# Mutational analysis of a minibinder against an OmpR/PhoB-type domain

A tryptophan lies among the helices and loops of the target site, with a lysine and two arginines on other parts of the same surface. The target was a bacterial OmpR/PhoB-type domain-containing protein, and the binder was a 72-residue miniprotein.

Target sequence: MAQETSLQLADLRLDLIRRRVERGSQRIDLTAKEFALLEMLLRRQGEVLPKSLIASQVWDMNFDSDTNVIEVAIRRLRLKIDDDFPNKLIHTVRGMGYVLEERQA

Starting binder: SYLFNREMFEENGFLDVLVVIYSVLRRRGIEVSADELERLTDKAYRELRAFVDANPGEFDLEEFIREFLARQ

Folding the sequences together gives this model.
Amino acid sequence: MAQETSLQLADLRLDLIRRRVERGSQRIDLTAKEFALLEMLLRRQGEVLPKSLIASQVWDMNFDSDTNVIEVAIRRLRLKIDDDFPNKLIHTVRGMGYVLEERQA
Amino acid sequence: SYLFNREMFEENGFLDVLVVIYSVLRRRGIEVSADELERLTDKAYRELRAFVDANPGEFDLEEFIREFLARQ
Repeated sequence: MAQETSLQLADLRLDLIRRRVERGSQRIDLTAKEFALLEMLLRRQGEVLPKSLIASQVWDMNFDSDTNVIEVAIRRLRLKIDDDFPNKLIHTVRGMGYVLEERQA
Repeated sequence: SYLFNREMFEENGFLDVLVVIYSVLRRRGIEVSADELERLTDKAYRELRAFVDANPGEFDLEEFIREFLARQ
């Protein structure tokens, strides 16, 4: 069985062994939960993930109808990995959830 | 109660505060928008960082958050 050492999309690289994240040449400091959120998004890149799925997998929580925690968490992750970069990777799919993928402007 | 310390604050940070604020508000039946939740969390996080920097040792994070929310 091949062992993964990193996950990647465009210039975003997540090092699973060292628990490090880089966007282009910039090292991005993430907390444990932020890292787990980004890891899930990278492992399922291209897949639109509902907020409830993100909550259950990252926080082991059940938010039946209230997903404001996930909205805030995604916004904070965007501040670190997207906002200062022209090529945005985290995308909102209205009414469905979030997807990590490369898109052309 | 939720015993917390500097190491836990540095390891988990903002998103721990976010979840605790959400949990306290939910138990009180208070709904807030994502914008307001983020605003409260950001403010609480800054106050908590100052508190943790000044007070080594363990403390009750949930009690800290309840007192913070009472001042809002």

All structures and effects on binding were computed from predicted models of the interface, and none was measured.

Binder helix 2 initially lay across target W59, M61, F63, V69 and V72, while helix 3 reached N68, R75 and R76. Each trial modified the current lead, the best design up to that point, and was compared with it.

## The loops and the start of helix 2

Trial 1 introduced S33D at a binder loop serine that only grazed target N68. The variant was predicted to bind better and became the current lead. The aspartate made equally little contact, but binder R26 now lay against target D64, so any benefit was probably indirect.

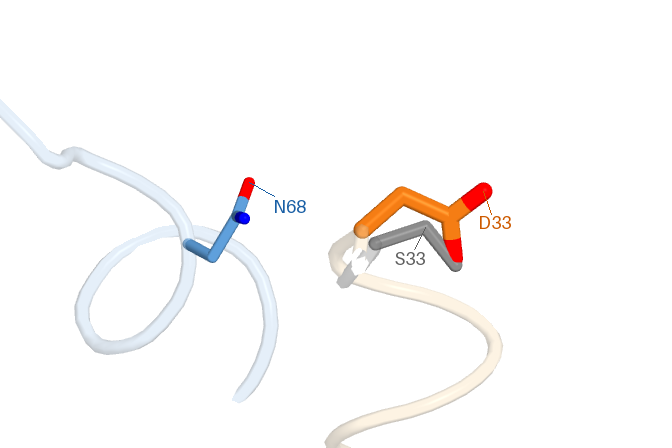
S33D near target N68, with the old side chain gray, the new one orange and target residues blue, as in all close-ups. Throughout, dashed lines are the polar contacts of just the one model drawn; a bond that most other predictions lack is treated as absent in the text.

Trial 2 combined L15M/D33S, replacing a leucine that touched target K33 and A73 and restoring the serine near N68. The model placed it about level with the current lead, which was kept. M15 additionally reached target E34 and R76, and binder N12 hydrogen-bonded to T31 and touched K33. The two mutations may have offset each other.

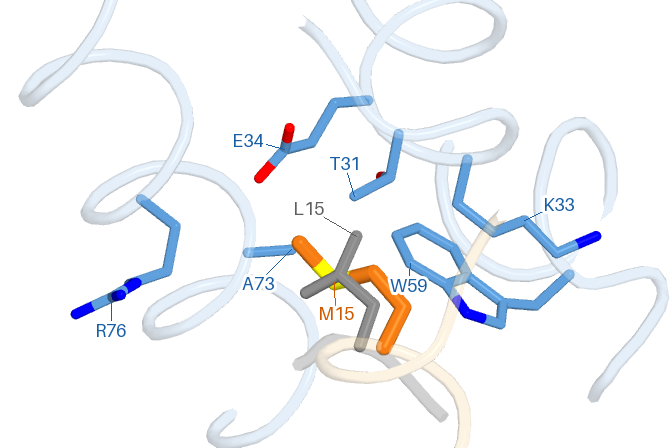
L15M with target T31, K33, E34, W59, A73 and R76.

Trial 3 tested N12Y, where the binder's asparagine brushed target T31, A32 and K33. The model expected improved binding, and the mutation was carried forward. The tyrosine had no stable partner on the target, leaving the gain unexplained.

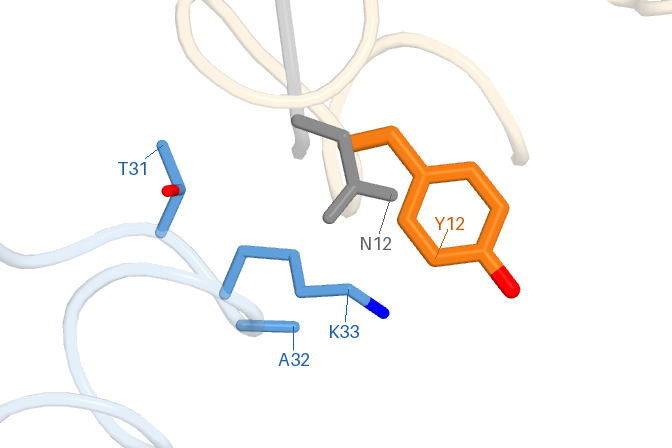
N12Y with target T31, A32 and K33.

Trial 4 made L15M alone, the leucine now resting against target K33, E34, W59 and A73. Predicted binding was far weaker, and the lead was unchanged. Methionine touched the same four residues, so the contacts offered no explanation.

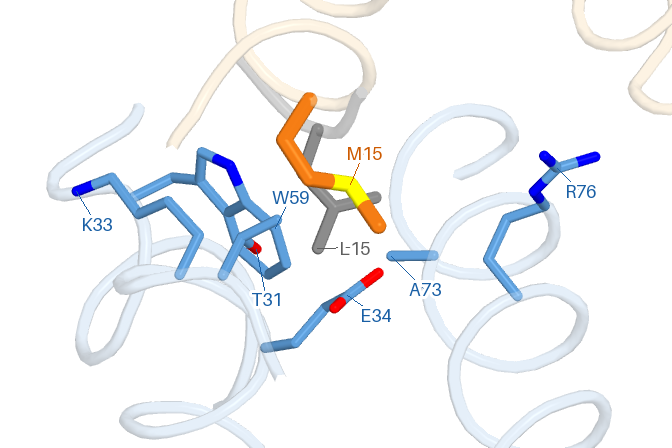
L15M with target T31, K33, E34, W59, A73 and R76.

Trial 5 introduced Y12D/L15M, replacing the unengaged tyrosine and the same leucine. This variant was predicted to bind far better and became the current lead. D12 hydrogen-bonded to target T31 and the K33 backbone, and lay against K33. M15 reached R76, while both it and binder V19 lost contact with W59.

Only position 12 distinguished this design from trial 4, so aspartate was strongly favored over tyrosine alongside M15. Its short carboxylate plausibly anchored the loop by accepting hydrogen bonds beside a positive lysine. Whether methionine added anything over leucine here was not tested.

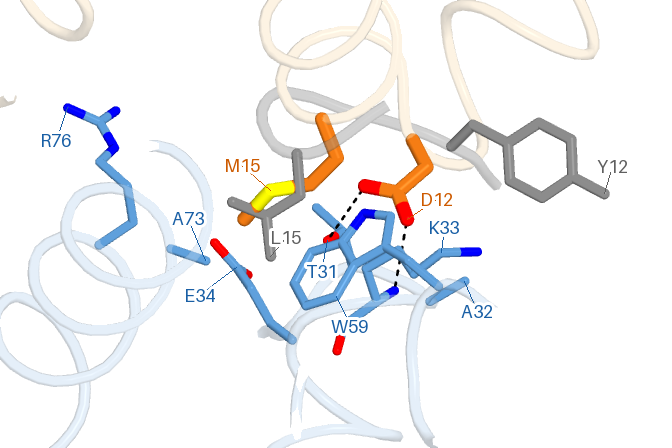
Y12D/L15M with target T31, A32, K33, E34, W59, A73 and R76.

## The acidic face of helix 3

Trial 6 applied E38L to a binder glutamate that lay against target V72 and formed a salt bridge with R75. It ranked far below the current lead in predicted binding. Leucine preserved the V72 contact but could not pair with arginine, suggesting that the charge mattered more than added hydrophobicity.

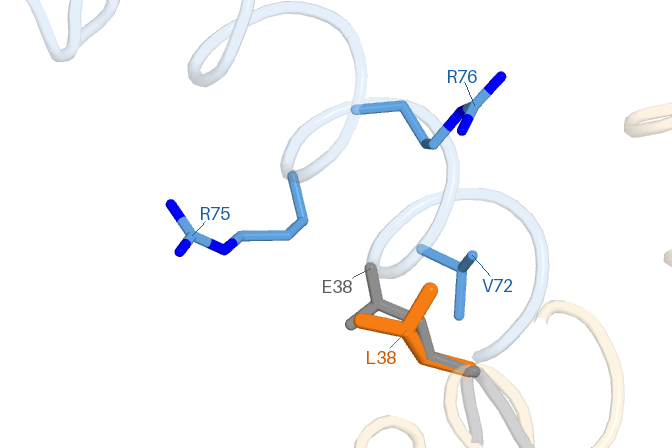
E38L with target V72, R75 and R76.

Trial 7 tested D35W at the binder's other salt bridge to target R75. The model expected diminished binding. Tryptophan found no lasting contact, and closer packing of binder E38 on R75 apparently did not replace the lost ion pair.

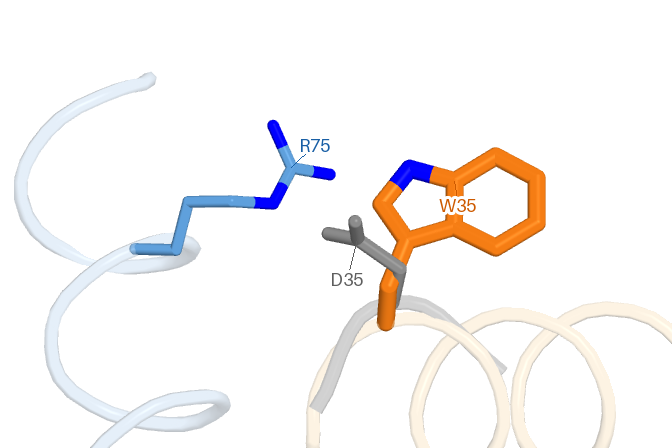
D35W with target R75.

Trial 8 made D42N at the binder aspartate paired with target R76. The binder probably bound less tightly, according to the model. Asparagine made no persistent contact despite its similar size, which pointed to the negative charge as the useful feature.

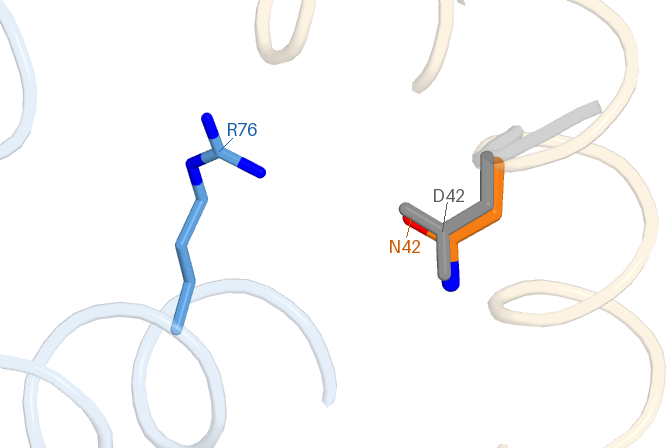
D42N with target R76.

## The binding face of helix 2

Trial 9 introduced M15V, where the binder's methionine spanned target K33, E34, A73 and R76. The variant was predicted to be much less able to bind. Valine touched only K33 and W59, and binder R26 lost its packing on D64. The short, branched side chain probably lacked reach, and valine is also less favorable in helices.

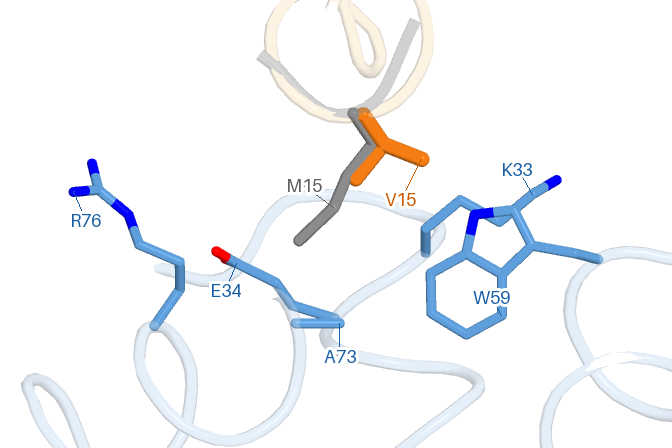
M15V with target K33, E34, W59, A73 and R76.

Trial 10 replaced the same methionine through M15F. Its computed binding fell below that of the current lead. Phenylalanine retained all four contacts and added target W59, so more contact was not sufficient. The rigid ring may have fitted less comfortably than a flexible chain.

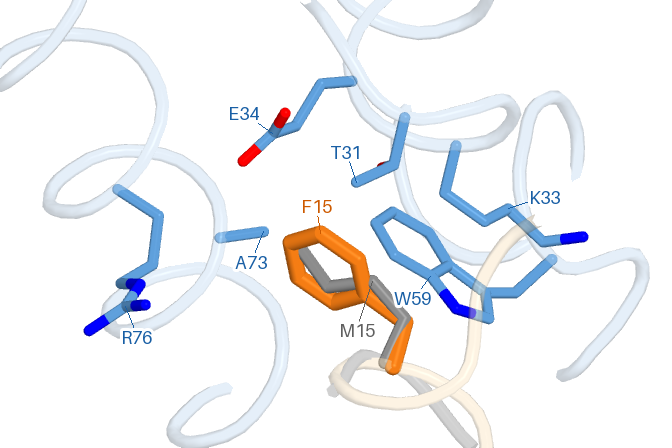
M15F with target T31, K33, E34, W59, A73 and R76.

Trial 11 tested Y22R. The binder's tyrosine sat against target F63, D66 and V69 and hydrogen-bonded to D64 and the F63 backbone. The model expected greatly diminished binding. Arginine kept the packing partners and backbone bond, but exchanged the D64 hydrogen bond for a salt bridge with D66. Placing a charge against this partly hydrophobic patch may have cost more than the ion pair returned.

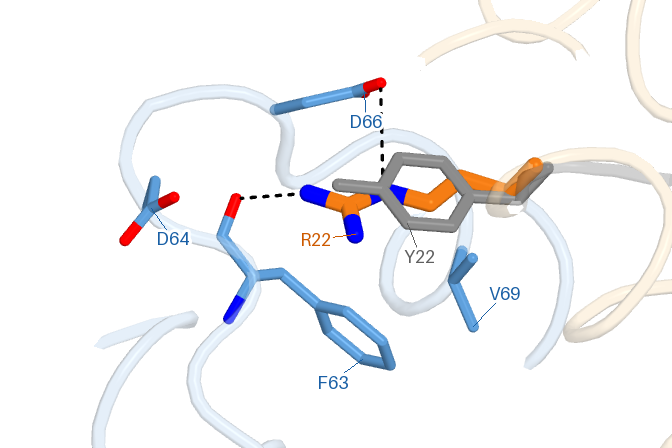
Y22R with target F63, D64, D66 and V69.

## The start of helix 3

Trial 12 made A34F at a binder alanine nestled against target N68 and E71. Predicted binding was far weaker. No reliable bound arrangement emerged, consistent with a ring too large for the space.

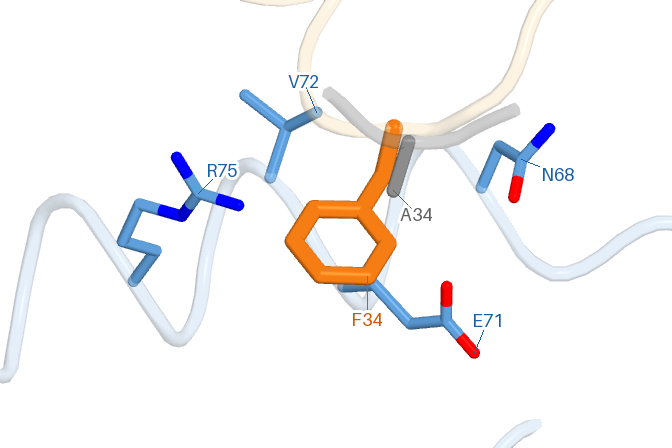
A34F with target N68, E71, V72 and R75.

Trial 13 reduced that alanine through A34G. This variant was also predicted to bind far less well. Glycine only skimmed target N68, E71 and V72, and binder Y22 lost its bond to the F63 backbone. Alanine's methyl group probably both filled a small gap and steadied the helix.

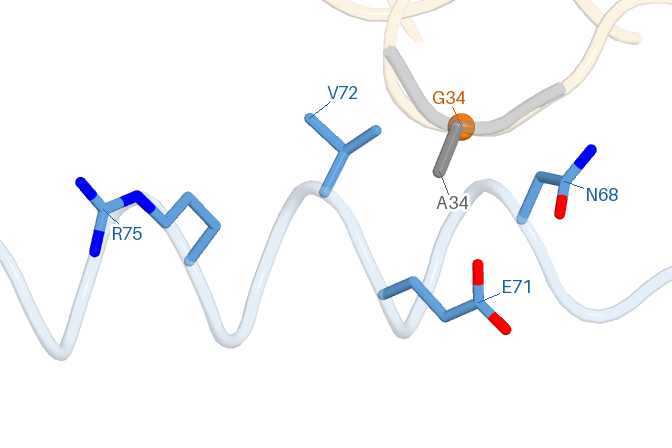
A34G with target N68, E71, V72 and R75.

Trial 14 applied D35S to the binder aspartate paired with target R75. The model placed it below the current lead. Serine, like tryptophan, made no stable contact, suggesting that the common cost was loss of charge rather than size.

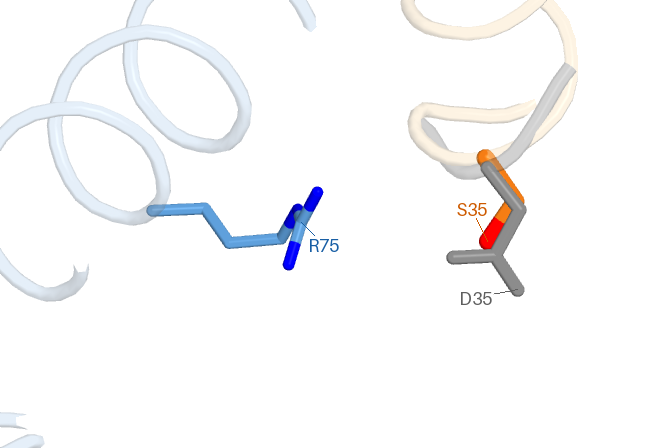
D35S with target R75.

## Helix 2 and its neighbors

Trial 15 tested F14S, where the binder's ring covered target V72 and R76. The model expected much poorer binding. Serine hydrogen-bonded to R76 but left V72, and binder R26 no longer packed on D64. A single polar bond appeared a poor substitute for broad nonpolar contact.

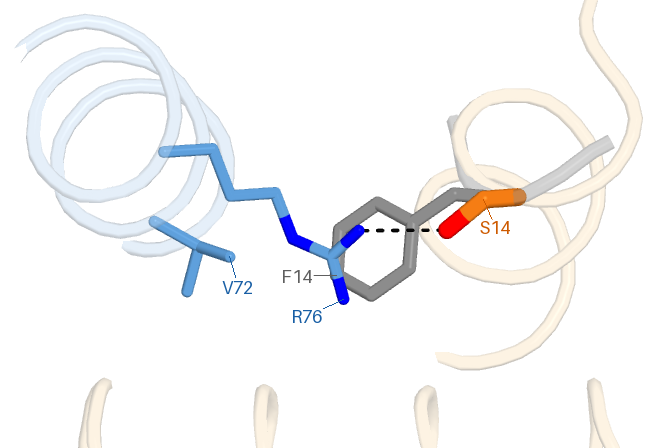
F14S with target V72 and R76.

Trial 16 combined M15E/Y22A, replacing the methionine across target K33, E34, A73 and R76 and the tyrosine against F63, D64, D66 and V69. Predicted binding was about as tight as before, and the lead was retained.

E15 hydrogen-bonded to target T31 and touched K33 and W59, though it lay near the like-charged E34. A22 only grazed D66 and V69. Binder D12 traded its T31 bond for one to the A32 backbone and a salt bridge with K33, while binder R26 disengaged from D64. Gains near K33 may have balanced the losses, but neither mutation was tested alone.

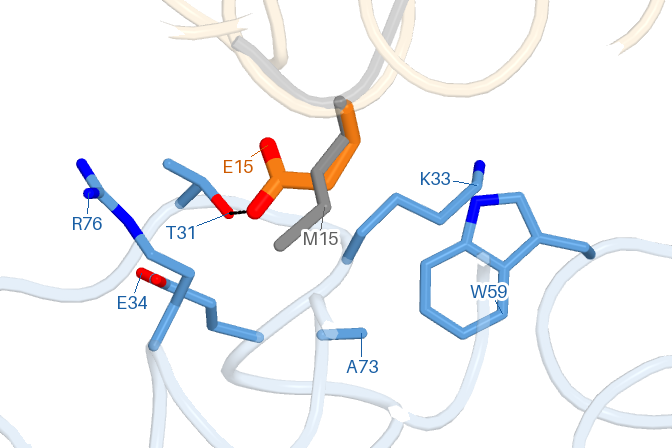
M15E with target T31, K33, E34, W59, A73 and R76.

Trial 17 introduced R26Y/D35A at binder residues that formed salt bridges with target D64 and R75, respectively. The variant was predicted to bind less well. Neither replacement held a target contact. Binder Y22 shifted its backbone bond from F63 to D66, and binder E38 packed on R75. Because other D35 mutations were unfavorable alone, no cost could be assigned specifically to R26Y.

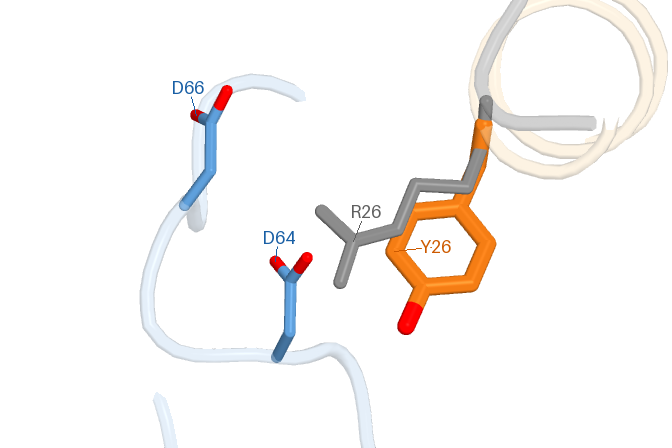
R26Y with target D64 and D66.

Trial 18 combined D12E/L37P. The binder's aspartate was bonded to target T31 and the K33 backbone, and its leucine rested on N68, V69 and V72. Computed binding fell far below the current lead, and the complex could not be modelled with confidence. Proline probably disrupted helix 3, although the longer glutamate could also have contributed.

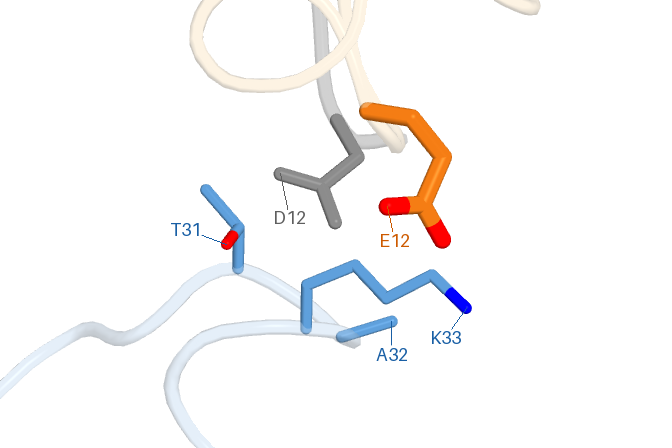
D12E with target T31, A32 and K33.

## What the target favored

The best design came from trial 5 and differed from the start by N12D/L15M/S33D. It was predicted to bind far better than the starting binder, with a confidently modelled interface.

Final binder: SYLFNREMFEEDGFMDVLVVIYSVLRRRGIEVDADELERLTDKAYRELRAFVDANPGEFDLEEFIREFLARQ

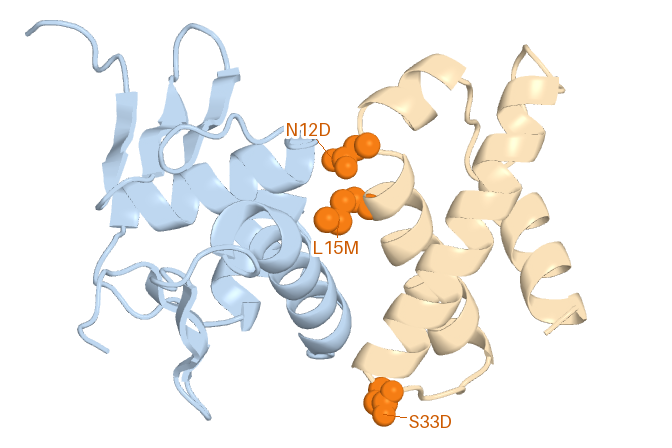
The final complex, with the target pale blue, the binder pale orange and side chains that differ from the start shown as orange spheres.

The predictions favored a nonpolar center bordered by complementary charges. Binder F14 supplied a large hydrophobic group over target V72 and R76, and A34 a snug methyl group against N68 and E71. L18, V19 and L37 completed the center but were not tested individually. Acidic residues were preferred at binder positions 35 and 38, facing target R75, and at 42, facing R76.

Near target T31 and K33, the model favored binder D12 together with the flexible M15, whose effect depended on its neighbors. D33 was preferred to serine despite little direct contact. Binder Y22 and R26 engaged the target's F63–D66 loop, although the M15E/Y22A result suggested that the tyrosine was not indispensable.

The predictions argued against neutralizing binder positions 35, 38 and 42, shrinking F14, or replacing A34 with glycine or a bulky ring. They also disfavored valine or phenylalanine at 15, arginine at 22 and, less certainly, proline within helix 3.